# Shaping a minibinder for a MoaD/ThiS family protein

Our target is a MoaD/ThiS family protein from Actinomycetota. The site is a face of its beta sheet, together with neighboring loops and the edge of a helix.

Here is the target's sequence: MMAGRCFVAVTVRMFAALREAAGETETQVPAGSVAEVLAEVRRRYGEPFTSRLALASVLVDGNTVDHDADTPVEDGAEVALLPPFSGGGFALFASSTGWAL

And here is our starting design, a minibinder of 72 residues: DHKDELSWEQVEEIVDFFVNGDFEKFSIYELISLIKFLKILRKKQSNKTIQTILQKFIDHLEKILKKKIASQ

Structure prediction before any mutation:
């Protein structure tokens, strides 16, 4: 139980291919900008997580944000890393590049 | 008690379903039914992240439905 010592932390939730690459469904990282939070998870998990993250949507408390945003992620915020969903043209594109979900 | 609220484990399962699904092959009826269900489910969620995840699924399915109707 992370009781009281990690005073300013952000929950990062990882789904599908990101969950698989990380080996866990969620983790805590220090609060900071969106860019800083993502940099921390990239350092923590390496590859193939980092490559998969480049394709993902980033949600901060339900708001889609740019990967390089300087927007602060507040203490207690939820960051969801959501891989691309299948869709007509997107699914075909992914298959033609050798990337499969 | 928030029995109508999704757990994160349930959200994980839903995301896996949408990442792996081939919704281009769903019938118009199946797409309409699923969209309706997701809209109801989204209204029951208090978590903003889960609401947005469900909205992204709805938007995705609505695009596919629009294409199917246009090709009838």
């Amino acid at each position: 139980m992370m009781a009281g010592r990690c005073f300013v932390a952000v929950t990062v939730r990882m789904f599908a291919a990101l969950r698989e690459a990380a080996g866990e469904t969620e983790t805590q990282v220090p609060a900071g900008s969106v860019a800083e939070v993502l940099a921390e998870v990239r350092r923590r998990y390496g590859e193939p997580f980092t490559s998969r993250l480049a394709l993902a949507s980033v949600l901060v408390d339900g708001n889609t944000v740019d990967h390089d945003a300087d927007t602060p992620v507040e203490d207690g915020a939820e960051v969801a890393l959501l891989p691309p969903f299948s869709g007509g043209g997107f699914a075909l594109f992914a298959s033609s590049t050798g990337w499969a979900l | 008690d928030h029995k109508d609220e999704l757990s994160w484990e349930q959200v994980e399962e839903i995301v896996d379903f949408f990442v792996n699904g081939d919704f281009e092959k769903f019938s118009i009826y199946e797409l309409i039914s699923l969209i309706k269900f997701l809209k109801i489910l989204r209204k029951k969620q208090s978590n903003k992240t889960i609401q947005t995840i469900l909205q992204k699924f709805i938007d995705h399915l609505e695009k596919i439905l629009k294409k199917k109707i246009a090709s009838q």

The binder meets the target mainly through two helices. On helix 1, W8, V11, E12 and V15 gather around target F15, while D16 forms a salt bridge with target R19. On helix 3, T52 and K56 lie against target L59, I53 against target F15, and F57 and H60 against target F85.

Each round makes one or more swaps in the best design so far. Every structure and outcome we discuss comes from computation, with nothing measured at the bench.

## Round 1: Q10E, V19T, G21E, K56M

We begin with Q10E, V19T, G21E and K56M, and predicted affinity holds about steady. T19 keeps valine's contact with target A16 and adds target F85. M56 stays against target L59 but cannot make lysine's hydrogen bond to target T64, and neither new glutamate engages the target. Small gains and losses may cancel. We keep the starting design.

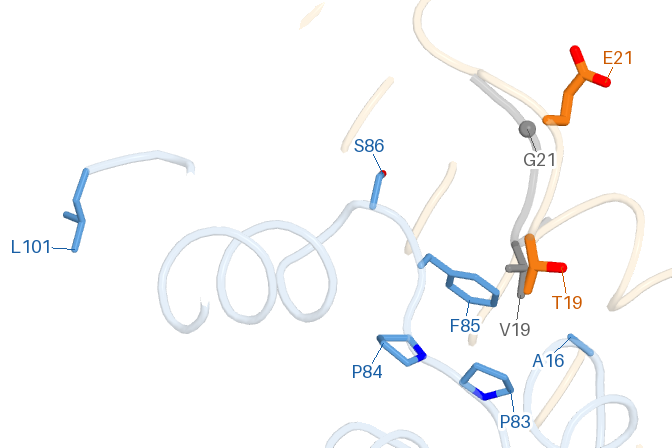
V19T and G21E near target A16, F85 and S86, with old side chains in gray, new ones in orange and target residues in blue. Throughout, dashed lines are the polar contacts of just the one model drawn; the discussion ignores those that don't recur across predictions.

## Round 2: N47K

The single swap N47K leaves predicted affinity essentially unchanged. This binder loop residue gives up its hydrogen bond to target E78, while its neighbor K48 picks up contacts with target G62 and N63. Either that bond matters little or the neighbor compensates. We set the swap aside.

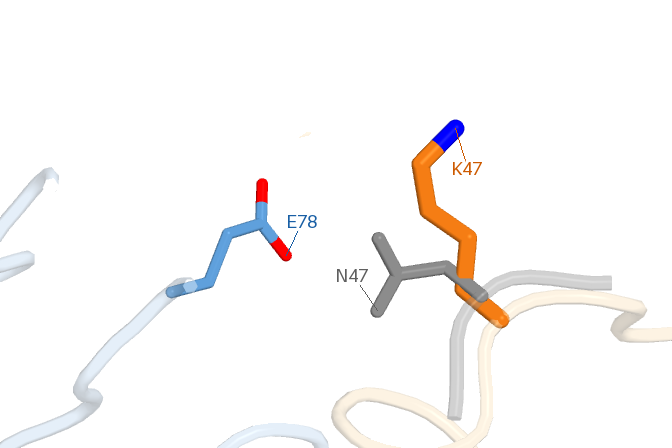
N47K beside target E78.

## Round 3: V11R, V19D, E24H, K56Q

With V11R, V19D, E24H and K56Q, predicted affinity falls sharply. The old valines rest on target F15 and A16, which their charged replacements only graze. Q56 loosens the hold on target L59 and T64, and binder position 24 stays out of contact. Putting charge against nonpolar surface is a plausible cost, though we cannot single out one swap. None is kept.

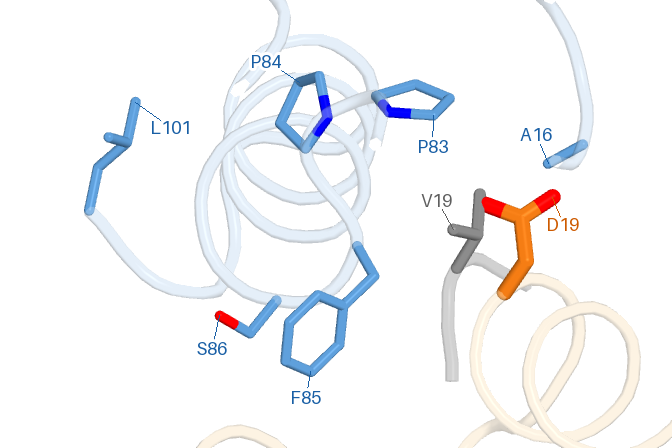
V19D near target A16, P84 and F85.

## Round 4: F57D

Next comes F57D, and predicted affinity hardly moves. Aspartate still lies against target F85, as phenylalanine does, and binder F18 gains a backbone hydrogen bond with target S86. So the aromatic ring at binder position 57 appears dispensable. We stay with the starting design.

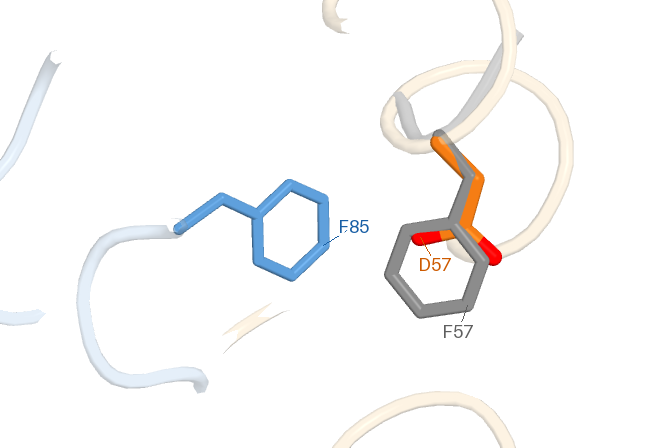
F57D next to target F85.

## Round 5: I53K

Now take I53K alone: predicted affinity falls steeply. Isoleucine sits against target F15, whereas the lysine variant cannot be placed on the target with confidence, so we have no new contacts to read. The likely trouble is that burying lysine's charge in this greasy patch would strip away its water without offering a partner. We keep isoleucine.

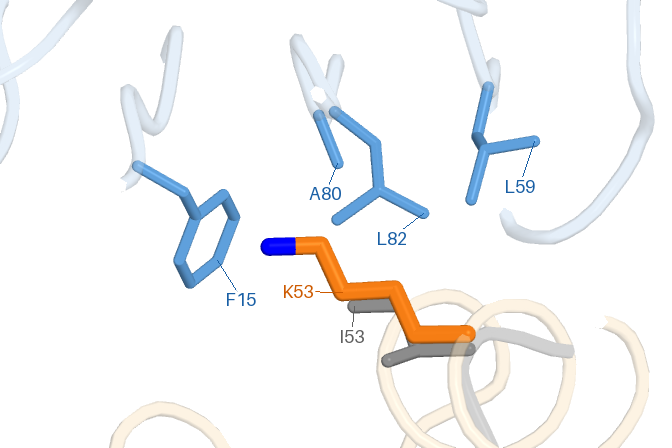
I53K, with the variant laid onto the earlier design's pose, among target F15, L59, A80 and L82.

## Round 6: F57M

With F57M, predicted affinity rises. Methionine keeps the contact with target F85, and binder F18 gains a backbone hydrogen bond with target S86. Remember, though, that F57D produces the same bond without a benefit. Perhaps a flexible, nonpolar chain fits against that target ring better than either a rigid ring or a short acid. This becomes the best design so far.

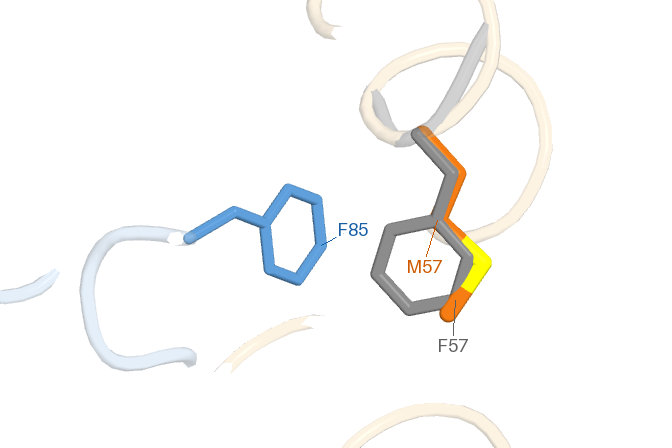
F57M beside target F85, with the old binder laid onto the new pose.

## Round 7: I14T, F17Y, V19A, K56R

Combine I14T, F17Y, V19A and K56R, and predicted affinity falls a long way. A19 only brushes target A16 and S86, where valine makes firm contact. R56 trades target L59 for L82 and L101, and hydrogen-bonds to target S57 as well as T64. Binder positions 14 and 17 make no lasting contact. Losing the fit at target A16 and L59 may outweigh the additions. We carry only F57M forward.

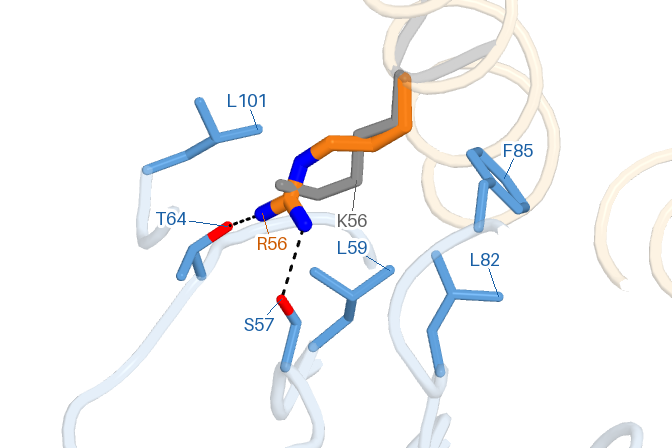
K56R among target S57, L59, T64, L82 and L101, with the old binder laid onto the new pose.

## Round 8: H2N

H2N makes no real difference to predicted affinity. The position lies in a loop at the start of the binder, where neither histidine nor asparagine holds on to the target, so there is little for the swap to alter. H2 stays.

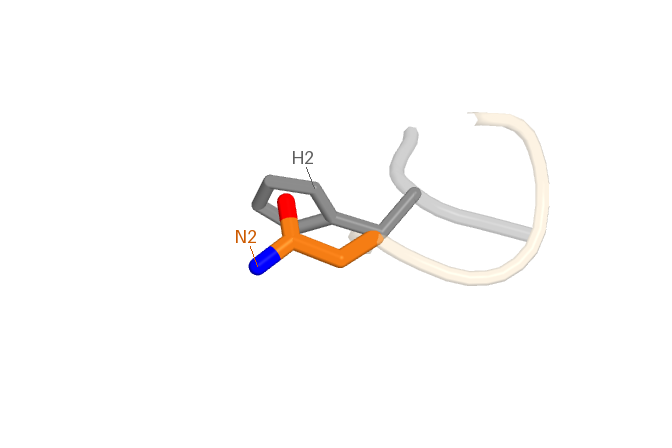
H2N, with no target residue close enough to draw.

## Round 9: L6W, W8H, F17W, V19I

This round brings L6W, W8H, F17W and V19I, and predicted affinity falls heavily. H8 loses tryptophan's contact with target F15. I19 moves from target A16 toward P83 and F85, and binder F18 loses its backbone bond with target S86. W17 reaches target T97 and W99, while W6 stays clear. Those new contacts apparently cannot make up for a disturbed helix 1, and we discard the set.

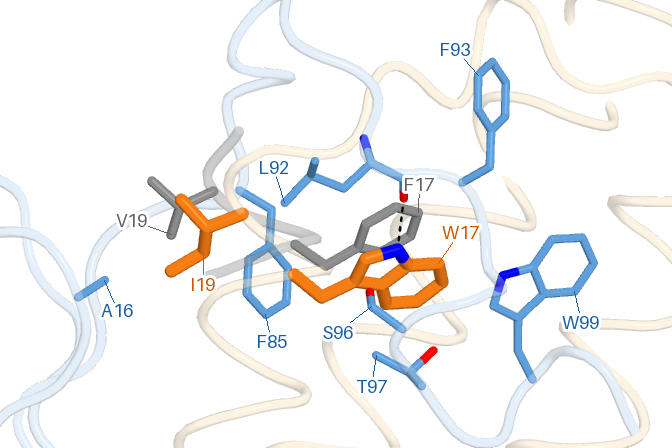
V19I and F17W with target A16, F85, T97 and W99.

## Round 10: K63R

After K63R, predicted affinity stays level. One positive side chain replaces another on helix 3, and neither has a lasting partner on the target, which fits the result. We do not take up the swap in this round.

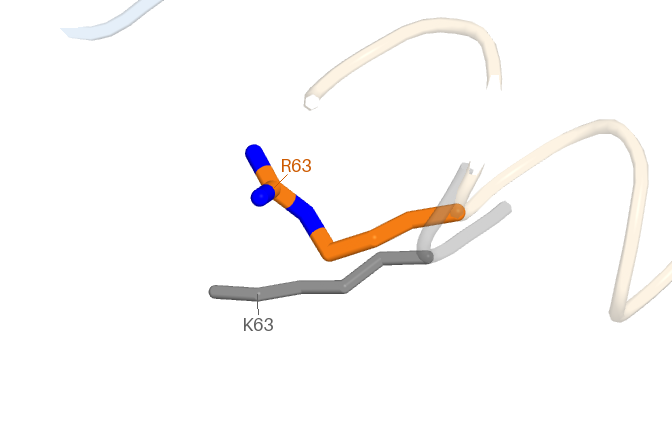
K63R, with no target residue near enough to show.

## Round 11: D16Q, G21Q, F23Q, H60N

Together, D16Q, G21Q, F23Q and H60N bring a large fall in predicted affinity. Q16 meets target A16 but reduces the salt bridge with target R19 to a hydrogen bond, although binder E12 steps in to pair with that arginine. N60 and Q23 only skim target F85, and Q21 has no steady partner. Binder F18 loses its bond to target S86, and binder V19 leaves target A16. The cost may well be shared, and we keep none of these.

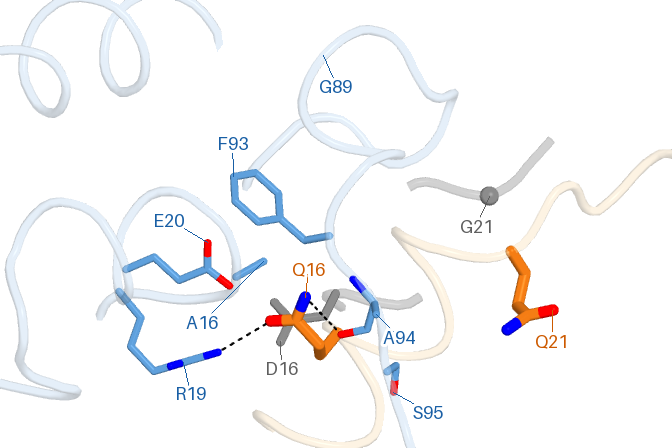
D16Q and G21Q near target A16, R19, E20 and F93.

## Round 12: N20E

Here we have N20E, with predicted affinity much the same. At the end of helix 1, asparagine makes only glancing contact with target S86, and glutamate makes none that lasts. There seems little to lose, and N20 remains.

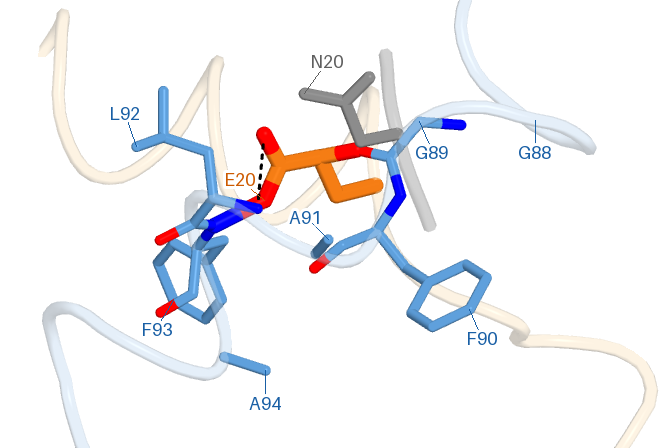
N20E beside the target stretch from G88 to A94.

## Round 13: V19T

V19T, now on its own, leaves predicted affinity about where it is. Threonine preserves the contact with target A16, though the backbone hydrogen bond to target S86 goes. It has nearly valine's size and branching, so shape may be what counts here, consistent with round 1. We retain valine.

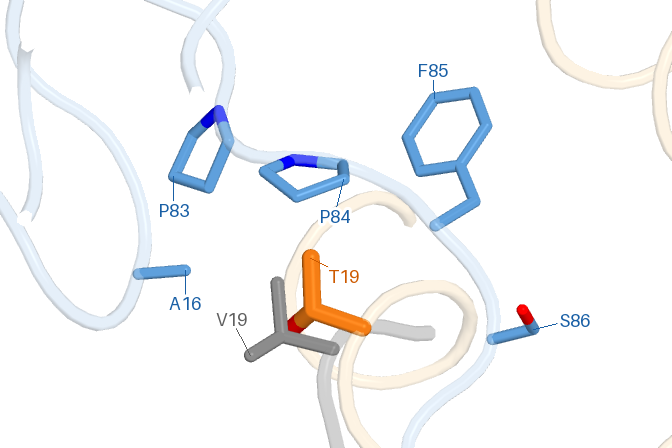
V19T with target A16 and P83 through S86.

## Round 14: N20H

With N20H, predicted affinity neither rises nor falls appreciably. Like glutamate, histidine gives up a faint contact with target S86 and finds no replacement. That suggests asparagine contributes little to the interface. The best design so far stands.

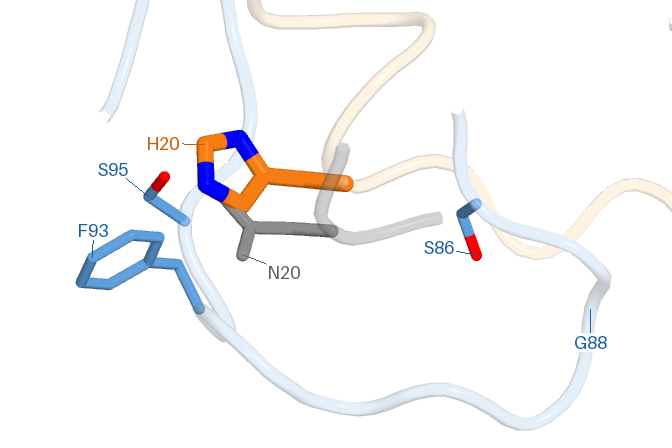
N20H near target S86, G88, F93 and S95.

## Round 15: Q10V, E13L, N20Y, I53H

Put in Q10V, E13L, N20Y and I53H, and predicted affinity falls sharply. H53 still meets target F15 but loses isoleucine's contact with target L82, and binder V11 comes off target F15. Y20 gains contacts with target A16, A17 and E20, while V10 and L13 stay unengaged. Given round 5, a polar residue at binder position 53 is our main suspect, though this round does not isolate it. We drop all four.

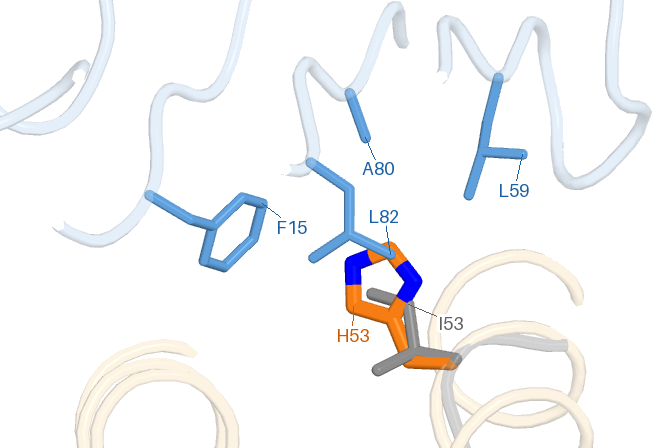
I53H among target F15, L59, A80 and L82, with the old binder laid onto the new pose.

## Round 16: E12S, K56M, K63R, K67E

Combine E12S, K56M, K63R and K67E, and predicted affinity rises. S12 stays on target F15, lets go of target T25 and hydrogen-bonds to target R19. M56 gives up the bond to target T64 and nestles against target L59, L82 and F85, a nonpolar cluster that should suit methionine. R63 and E67 make no steady contact.

We should be careful with credit: K63R alone is neutral, and so is the round 1 set containing K56M, where methionine meets only target L59. All four swaps join F57M in the best design so far.

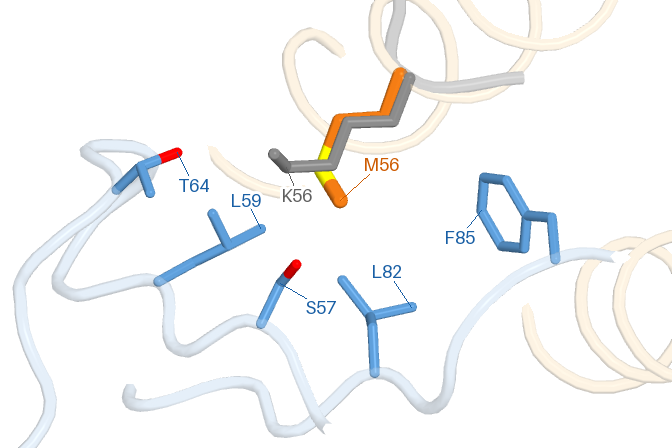
K56M among target L59, T64, L82 and F85.

## Round 17: D16I, F18W, G21T, K48T

With D16I, F18W, G21T and K48T, predicted affinity falls. I16 touches target A16 but cannot form the salt bridge to target R19. W18 stays on target F85, yet binder positions 18 and 21 both lose their backbone bonds to target S86. T48 bonds to the backbone of target D61, the binder shifts, and its V19 leaves target A16. The lost polar anchors are a plausible cause. We keep none of the swaps.

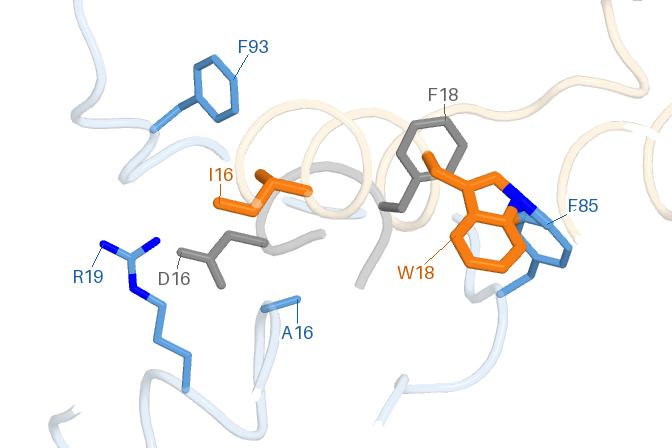
D16I and F18W with target A16, R19, F85 and F93.

## Round 18: W8E, I14M, D22G, F26W

W8E, I14M, D22G and F26W leave predicted affinity roughly unchanged. Tryptophan at binder position 8 covers target R13, F15 and E78. Glutamate instead forms a salt bridge with target R13, while sitting near the like charge of target E26. G22 only grazes target S86, binder G21 loses its bond there, and M14 and W26 stay out of contact. The effects may balance, and we pass over this set.

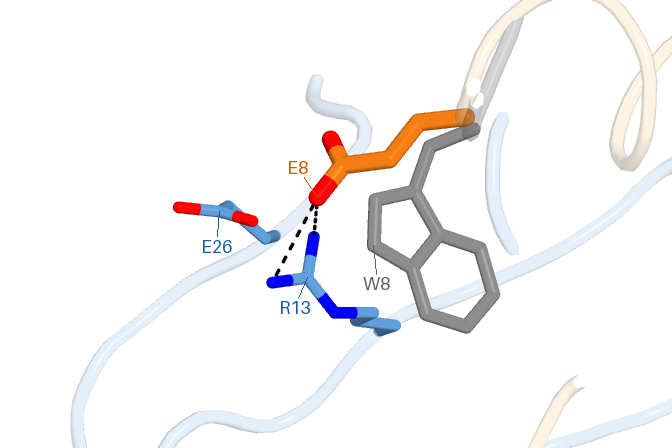
W8E near target R13 and E26, with the old binder laid onto the new pose.

## What this target wants

Our best design overall comes from round 16 and carries E12S, K56M, F57M, K63R and K67E. Its predicted affinity is far above that of the starting design, and its interface is modelled with confidence.

Here is its sequence: DHKDELSWEQVSEIVDFFVNGDFEKFSIYELISLIKFLKILRKKQSNKTIQTILQMMIDHLERILKEKIASQ

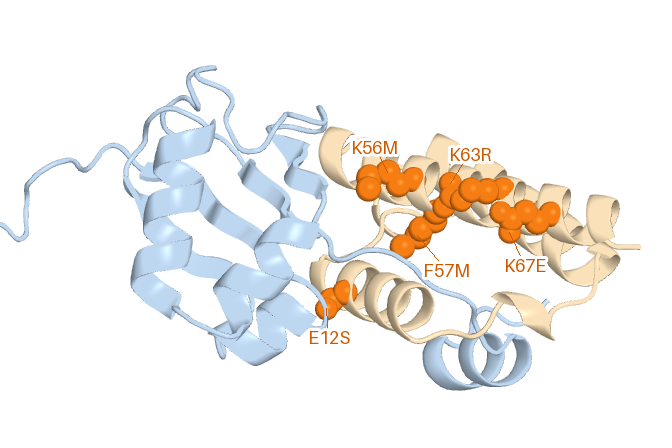
The whole final complex, with the target in pale blue, the binder in pale orange and side chains that differ from the start as orange spheres.

So what do the predictions favor? First, a nonpolar center. On the binder, W8, V11 and V15 cover target F15, while I53, M56 and M57 spread across target L59, L82 and F85. The cleanest evidence supports isoleucine at 53 and methionine at 57, whereas M56 and S12 appear beneficial only as part of a group. At binder position 19, a small branched side chain, valine or threonine, suits target A16.

Second, they favor polar anchors around that center. Binder D16 and S12 hold target R19, and binder F18, G21 and H60 hydrogen-bond with target S86. Binder T49 and T52 bond to the backbone of target G62, though no swap tests them.

Finally, the predictions argue against lysine, and probably histidine, at binder position 53. Less certainly, because those swaps come in groups, they discourage charge at 11, a change of shape at 19, and giving up the acid at 16. New contacts at the rim do not appear to repay a disturbed center, so the favored binder keeps its nonpolar fit snug and its anchors on target R19 and S86 intact.